# Nanobody changes against an HxlR family transcriptional regulator

Target, an HxlR family transcriptional regulator: MKELKSSCPINQYLEVFGDKWTLLIIRDIMFDGKRYFNEIRESDEKIASNILTDRLNKLEESGIVIKTKDAKHKQKNIYTLTQTGINLMPIMIAMSLWSLNHRKVSEKDRAHVSELVKGGKELQDKMSAVLLKEYEAISKK

Starting nanobody, numbered sequentially along its chain: QLQLVESGGGLVQAGGSMRLSCAASRNTNNLKVGWHRQAPGKQRELVAKILIDRTNYADSVKGRFTISRDNTKNTVYLQMNSLKVEDTAVYYCAAGTWSSYKNNWGQGTQVTVSS

The two are predicted to dock like this:
């Protein structure tokens, strides 16, 4: 068990999400509909398999993701966000907005993300509800 | 891997109606799903898109086409009314992602509108 450097809420967040890969995994599951290991590995950032394995295990240990067996493909796991994981949505959108304002973002990426940002809390709540229904359906099995 | 399969295309007389279906291999509700079309010798163009319950349409089809989804069937529909000869095209379903501007594309379905 890893002890915290401090109890500061920002530090507690960094203990879970303070690397280059973990929030990208969250993005893939939350916004891109990815649920299988290979789908996440094939994202543009090309995360190495050993790193992805390690980060998914840590996310499961932290209660942010659950791993369940695919009923139709026994050798494949489905990774789904818990309510704790779904609650990251406002943070993920705020990070994207910061990047739109302070970094070079392509016109396609800008247009793609702007729809989510303009949708505000109402859209976020609807998207969160979809994810929660999925989690509840999978976790009851 | 997300798979999209279009169906419902075919031959229809001008003024007629047709409904296209895009069946997805899994839930696409938090994805932006759209219908695009490509007429012979022309570039592929966006026709309609949906994210949750928010919809947008190309000006050329506004008022005639309706995009909708059935969350229980992982299916997105394009209802096309008052069809015109210029609507003749291969229609493609696409699902956009936040991680990349690249879409997941279906194989396409031909719509032919005769006068």
């Amino acid at each position: 068990m890893k002890e915290l450097k401090s109890s500061c809420p920002i530090n507690q967040y960094l203990e879970v999400f303070g690397d280059k890969w973990t929030l990208l995994i969250i993005r893939d599951i939350m916004f891109d509909g990815k649920r299988y290991f290979n789908e996440i590995r094939e994202s543009d950032e090309k995360i190495a398999s050993n790193i992805l394995t390690d980060r998914l295990n840590k996310l499961e240990e932290s209660g942010i993701v659950i791993k369940t067996k695919d009923a139709k493909h026994k050798q494949k796991n489905i990774y789904t966000l818990t309510q704790t994981g779904i609650n990251l949505m406002p943070i993920m959108i705020a990070m994207s907005l910061w990047s739109l304002n302070h970094r070079k973002v392509s016109e396609k990426d800008r247009a793609h993300v702007s729809e989510l940002v303009k949708g505000g809390k109402e859209l976020q709540d609807k998207m969160s509800a979809v994810l929660l229904k999925e989690y509840e359906a999978i976790s009851k099995k | 891997q997300l798979q999209l399969v279009e169906s419902g295309g075919g031959l229809v007389q001008a003024g007629g109606s047709m409904r296209l279906s895009c069946a997805a291999s899994r839930n696409t509700n938090n994805l932006k799903v759209g219908w695009h079309r490509q007429a012979p010798g022309k570039q592929r163009e966006l026709v309609a898109k949906i994210l949750i319950d928010r919809t947008n349409y190309a000006d050329s089809v506004k008022g005639r086409f309706t995009i909708s989804r059935d969350n229980t069937k992982n299916t997105v529909y394009l209802q096309m009314n008052s069809l015109k000869v210029e609507d003749t095209a291969v229609y493609y379903c696409a699902a956009g992602t936040w991680s990349s501007y690249k879409n997941n594309w279906g194989q396409g379905t031909q719509v032919t509108v005769s006068s």

All structures and effects on binding here are computed predictions, and none has been tested experimentally.

## Trial 1: T97F+N103D

Problem: The starting nanobody is the first template. How does it fare with T97F+N103D in CDR3?

Solution: The pair is predicted to improve binding and becomes the template. Thr97 lies against target Asp32, whereas Phe97 reaches target Phe31, His112 and Leu116 and adds a backbone hydrogen bond to Asp32. Binder position 103 has no steady contact before or after. Burial of the ring is a plausible reason, though neither change is tested alone.

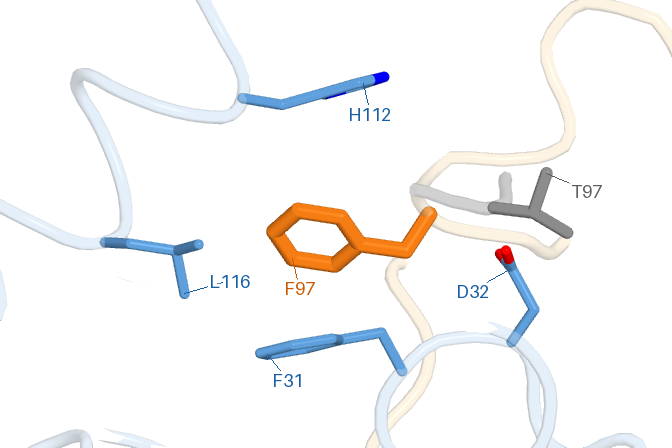
T97F near target Phe31, Asp32, His112 and Leu116, with the old side chain gray, the new one orange and target residues blue. In every panel, a dashed line is a polar contact in that particular model; the text counts only contacts that most of the models share.

## Trial 2: W98E

Problem: What follows when W98E replaces a CDR3 aromatic with an acid?

Solution: Predicted binding is weaker, so the template stays. Glu98 hydrogen-bonds to target His112 but lacks the tryptophan's contacts with target Ser96, Asp109, Val113 and Leu116. A smaller, charged side chain probably fills this partly hydrophobic site poorly.

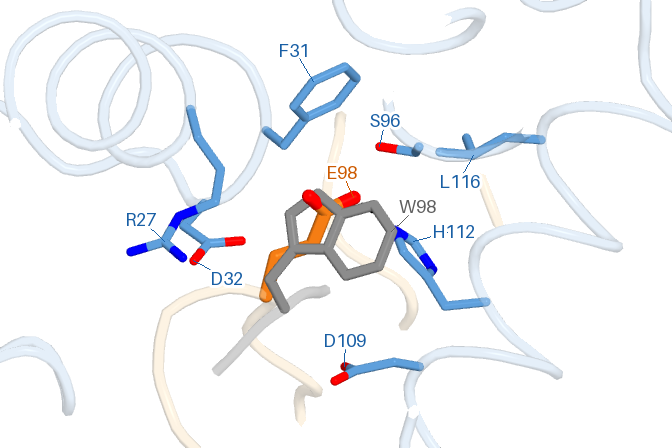
W98E among target Arg27, Phe31, Ser96, Asp109, His112 and Leu116.

## Trial 3: N30D+K102W

Problem: How does N30D+K102W, spanning CDR1 and CDR3, compare with the template?

Solution: It scores far below and is dropped. Asn30 hydrogen-bonds to the backbone of target Met127, while Asp30 only grazes target Val130. The nanobody shifts, and its Arg26 loses a salt bridge to target Glu39. Binder position 102 makes no steady contact either way. Losing the amide's hydrogen-bond donor may matter, but Trp102 could also contribute.

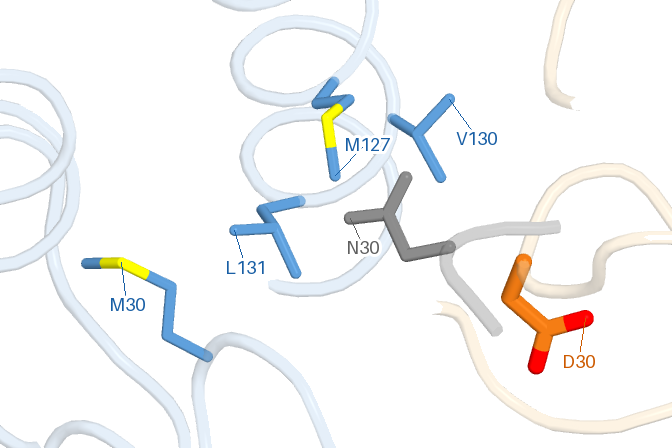
N30D beside target Met30, Met127, Val130 and Leu131.

## Trial 4: Y101S

Problem: Y101S shrinks a CDR3 side chain. What is the effect?

Solution: The variant is a better predicted binder and becomes the template. Tyr101 has no steady partner, but the backbone of Ser101 hydrogen-bonds to target Asp44, and binder Ser99 now meets target Ser43. Removing the ring may let CDR3 settle against this target loop.

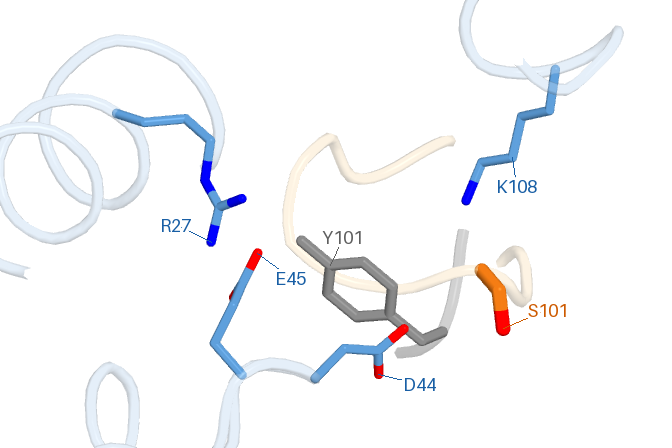
Y101S near target Arg27, Asp44, Glu45 and Lys108.

## Trial 5: I52F

Problem: Does I52F, a larger hydrophobic residue in CDR2, help or hurt?

Solution: It is predicted to impair binding, and Ile52 stays. Both side chains touch target Leu123 and Met127, but Phe52 trades target Lys126 for Glu115 and Leu116. Binder Asn29, Leu51 and Asp53 also lose contacts, suggesting that the ring displaces its neighbors.

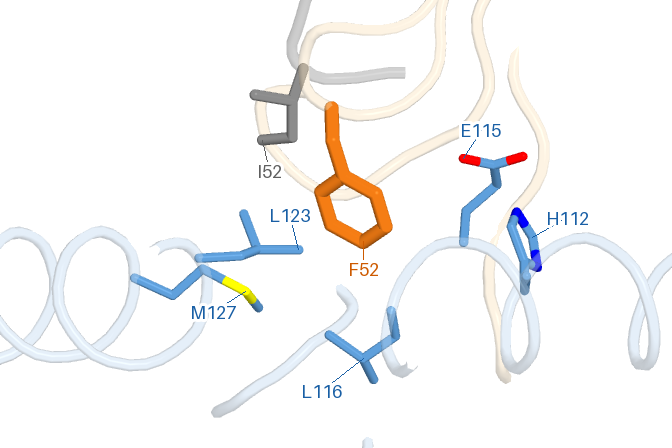
I52F near target Glu115, Leu116, Leu123 and Met127, with the old binder laid onto the new pose.

## Trial 6: W98S+S99P

Problem: What does W98S+S99P, at adjacent CDR3 positions, do?

Solution: Predicted binding is much weaker, and neither change is kept. Ser98 hydrogen-bonds to target Asp32 but gives up the tryptophan's broad packing, including against target Phe31, Val113 and Leu116. Pro99 touches target Asp109 but loses serine's hydrogen bonds to target Asp32, Lys34 and Asp44, and the pose moves. Either loss could be responsible.

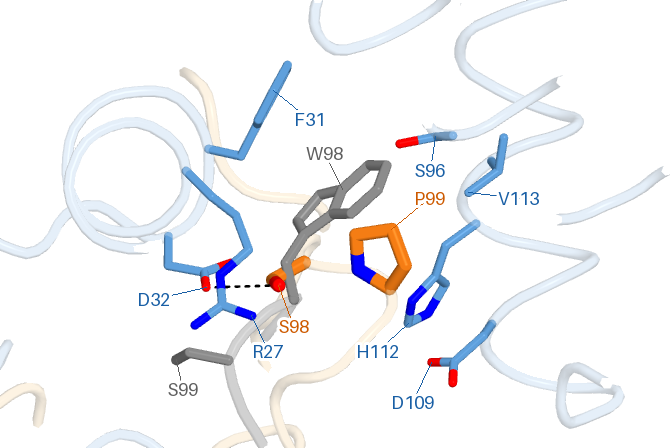
W98S+S99P among target Arg27, Phe31, Asp32, Asp109 and Val113.

## Trial 7: N29D+K32H

Problem: N29D+K32H makes CDR1 more negative. Where does it rank?

Solution: It scores above the template and replaces it. Lys32 only brushes target His112 and Glu115, whereas His32 rests against the former and hydrogen-bonds to the latter. Binder Arg54 gains a salt bridge to that glutamate. Asp29, like Asn29, touches target Val130. The histidine's closer fit may help, though its effect is not isolated.

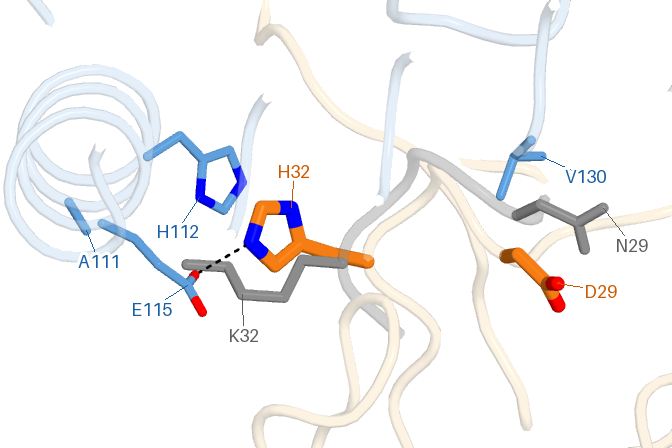
N29D+K32H with target Ala111, His112, Glu115 and Val130.

## Trial 8: L51Y+D103S

Problem: What is the outcome of L51Y+D103S, in CDR2 and CDR3?

Solution: The pair is predicted to be harmful and is set aside. Tyr51 keeps leucine's contact with target Leu123 and adds target Glu115 and Met127, but binder Arg54 loses its bridge to Glu115. Asp103, which in this template forms a salt bridge with target Lys108, becomes a serine that hardly reaches it. The lost charge pairs may outweigh the added packing.

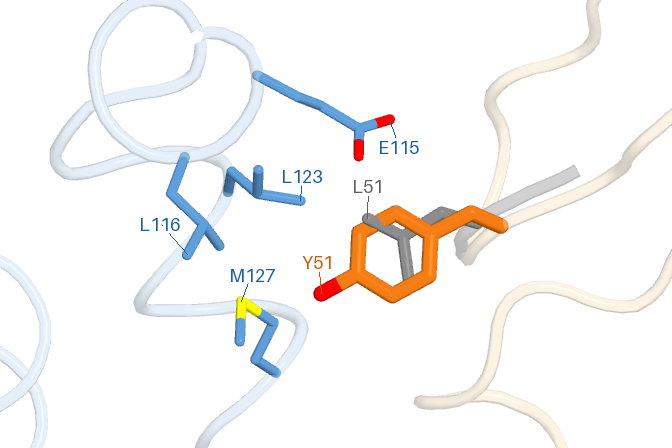
L51Y beside target Glu115, Leu116, Leu123 and Met127.

## Trial 9: I52T+S101E

Problem: I52T+S101E makes CDR2 more polar and CDR3 more acidic. How does it fare?

Solution: This is a far poorer predicted binder, so the template stands. Thr52 scarcely reaches target Leu123, Lys126 and Met127, where Ile52 nestles. Glu101 exchanges serine's hydrogen bonds to target Lys34 and Ser43 for backbone bonds to target Asp44 and Lys108, placing its charge near Asp44. Repulsion and looser packing may both contribute.

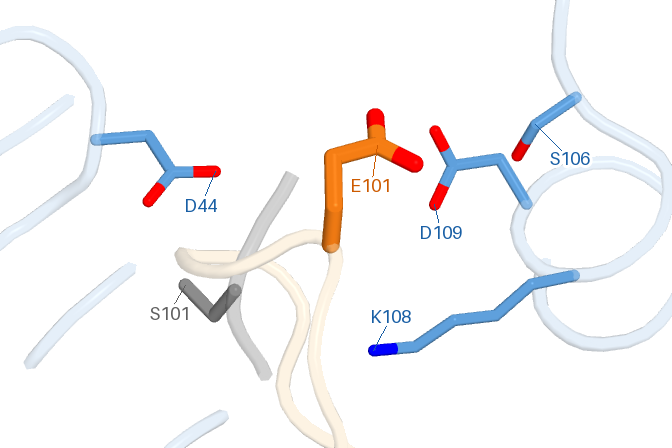
S101E near target Asp44, Ser106, Lys108 and Asp109, with the old binder laid onto the new pose.

## Trial 10: H32Q+I52T

Problem: What happens with H32Q+I52T, across CDR1 and CDR2?

Solution: Predicted binding weakens, and the pair is dropped. Gln32 loses histidine's contact with target His112 and hydrogen bond to target Glu115, while binder Phe97 slips from target Phe31 and His112. Here Thr52 retains isoleucine's contacts, so the visible losses center on the His112 region, although threonine's polarity could also cost something.

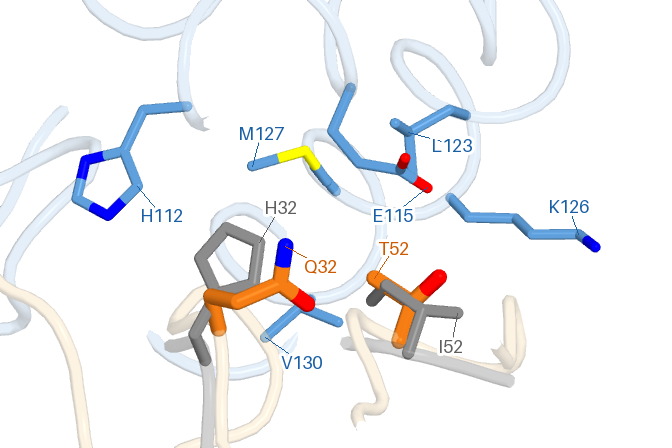
H32Q+I52T with target His112, Glu115, Leu123, Lys126 and Met127.

## Trial 11: I52D+S100V

Problem: How does the template respond to I52D+S100V, in CDR2 and CDR3?

Solution: The pair is predicted to impair binding greatly and is not kept. Asp52 loses isoleucine's contact with target Met127 and puts a charge beside target Leu123. Val100 touches target Asp44 and gains a backbone bond to target Lys108, but loses serine's hydrogen bonds to target Arg27 and Asp44. Both side chains seem mismatched to their surroundings.

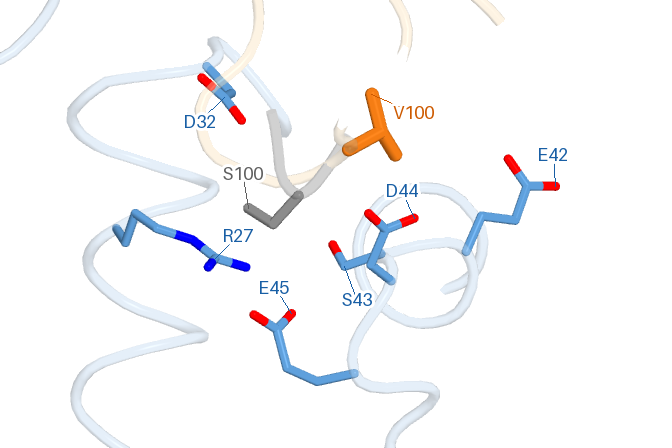
S100V near target Arg27, Asp32, Ser43 and Asp44.

## Trial 12: H32W+D53E

Problem: H32W+D53E enlarges a CDR1 ring and lengthens a CDR2 acid. What results?

Solution: Predicted binding is about the same, and the template is retained. Trp32 lies against target His112 and Glu115 without histidine's hydrogen bond. Glu53 preserves the salt bridge to target Lys126, though it nears the like charge of target Glu122. Gains and losses may roughly cancel.

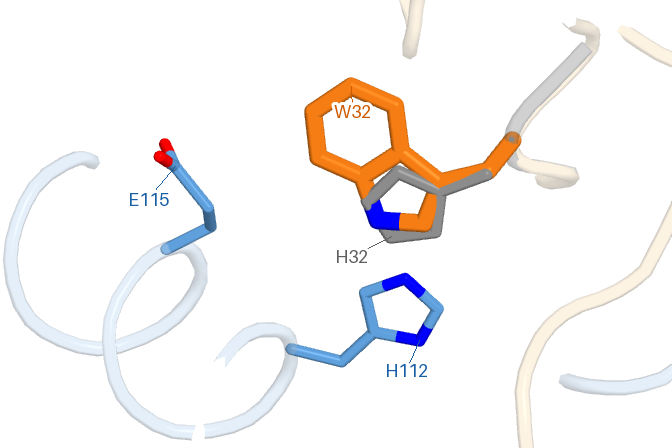
H32W beside target His112 and Glu115.

## Trial 13: D29F+D103Q

Problem: D29F+D103Q removes acids from CDR1 and CDR3. Where does it rank?

Solution: It scores far below the template, which stays. Phe29 touches target Val130 just as Asp29 does. Gln103 gives up the salt bridge to target Lys108, and binder Ser101 loses its hydrogen bonds to target Lys34 and Ser43. These losses may matter, but the contacts leave the role of Phe29 unexplained.

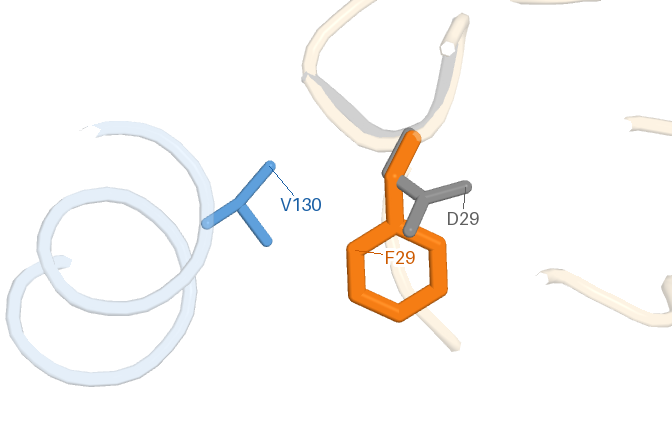
D29F beside target Val130.

## Trial 14: D29E+F97P

Problem: What is the effect of D29E+F97P, in CDR1 and CDR3?

Solution: The pair is predicted to be very harmful and is discarded. Glu29 maintains the contact with target Val130. Pro97 keeps only target Asp32, losing phenylalanine's contacts with target Phe31, His112 and Leu116, and binder Trp98 sheds contacts too. Proline may both empty the site and distort the loop, though it is not tested alone.

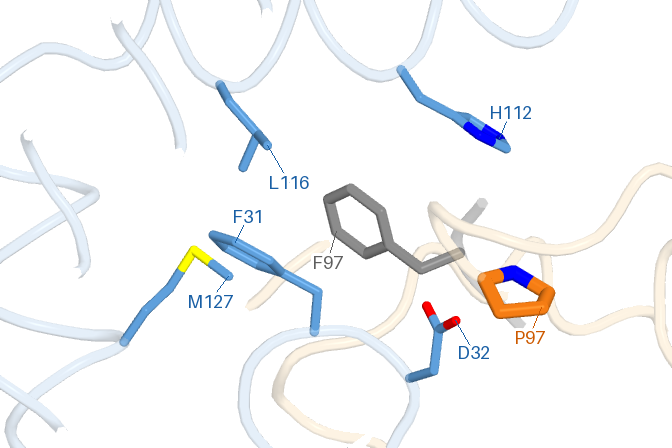
F97P among target Phe31, Asp32, His112 and Leu116.

## Trial 15: S99W

Problem: What does S99W, another aromatic in CDR3, do?

Solution: It is predicted to be harmless but no real gain, so Ser99 stays. Serine hydrogen-bonds to target Asp109, whereas Trp99 spreads over target Arg27, Phe31, Asp32, His112, Val113 and Leu116. The template already covers that surface, and binder Leu51 and Ile52 lose target Leu123, so contacts appear mostly redistributed.

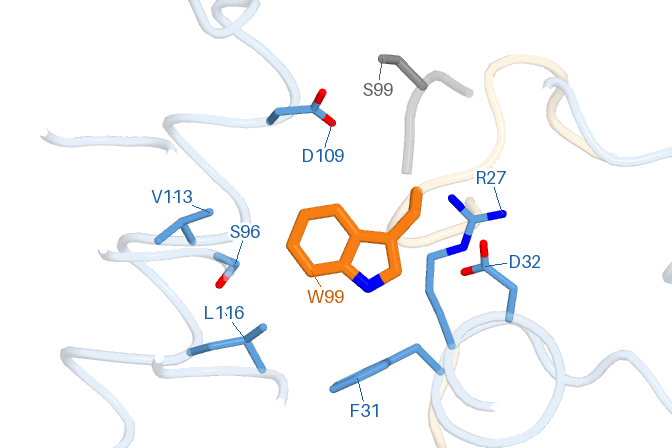
S99W near target Arg27, Phe31, Asp109, Val113 and Leu116, with the old binder laid onto the new pose.

## What this target wants

The best design carries N29D+K32H+T97F+Y101S+N103D and is a far better predicted binder than the start, with a confidently modeled interface.

Its sequence: QLQLVESGGGLVQAGGSMRLSCAASRNTDNLHVGWHRQAPGKQRELVAKILIDRTNYADSVKGRFTISRDNTKNTVYLQMNSLKVEDTAVYYCAAGFWSSSKDNWGQGTQVTVSS

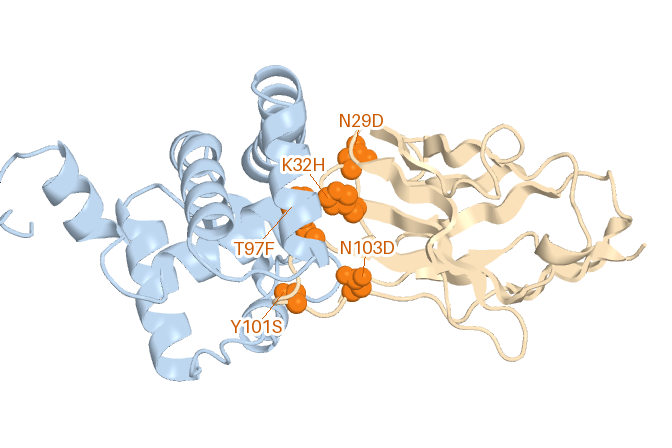
The final complex, with the target pale blue, the binder pale orange and side chains that differ from the start as orange spheres.

The predictions favor aromatics at binder positions 97 and 98, covering target Phe31 and Leu116, with backbone hydrogen bonds to target His112 and Asp32. Small polar residues at binder positions 100 and 101 suit the target's Ser43–Asp44 loop, and an acid at 103 pairs with target Lys108. Binder position 99 tolerates serine or tryptophan.

In CDR1 and CDR2, they favor Asn30 bonded to the backbone of target Met127, a ring at 32 beside target His112, and aliphatic Leu51 and Ile52 against target Leu123. An acid at binder position 53 and Arg54 complement target Lys126 and Glu115.

The predictions argue against glutamate at binder position 98, phenylalanine at 52 and tyrosine at 101. On the less certain evidence of paired changes, they also disfavor proline at 97 or 99, polar residues at 52, acids at 30 or 101, and removing the charge at 103.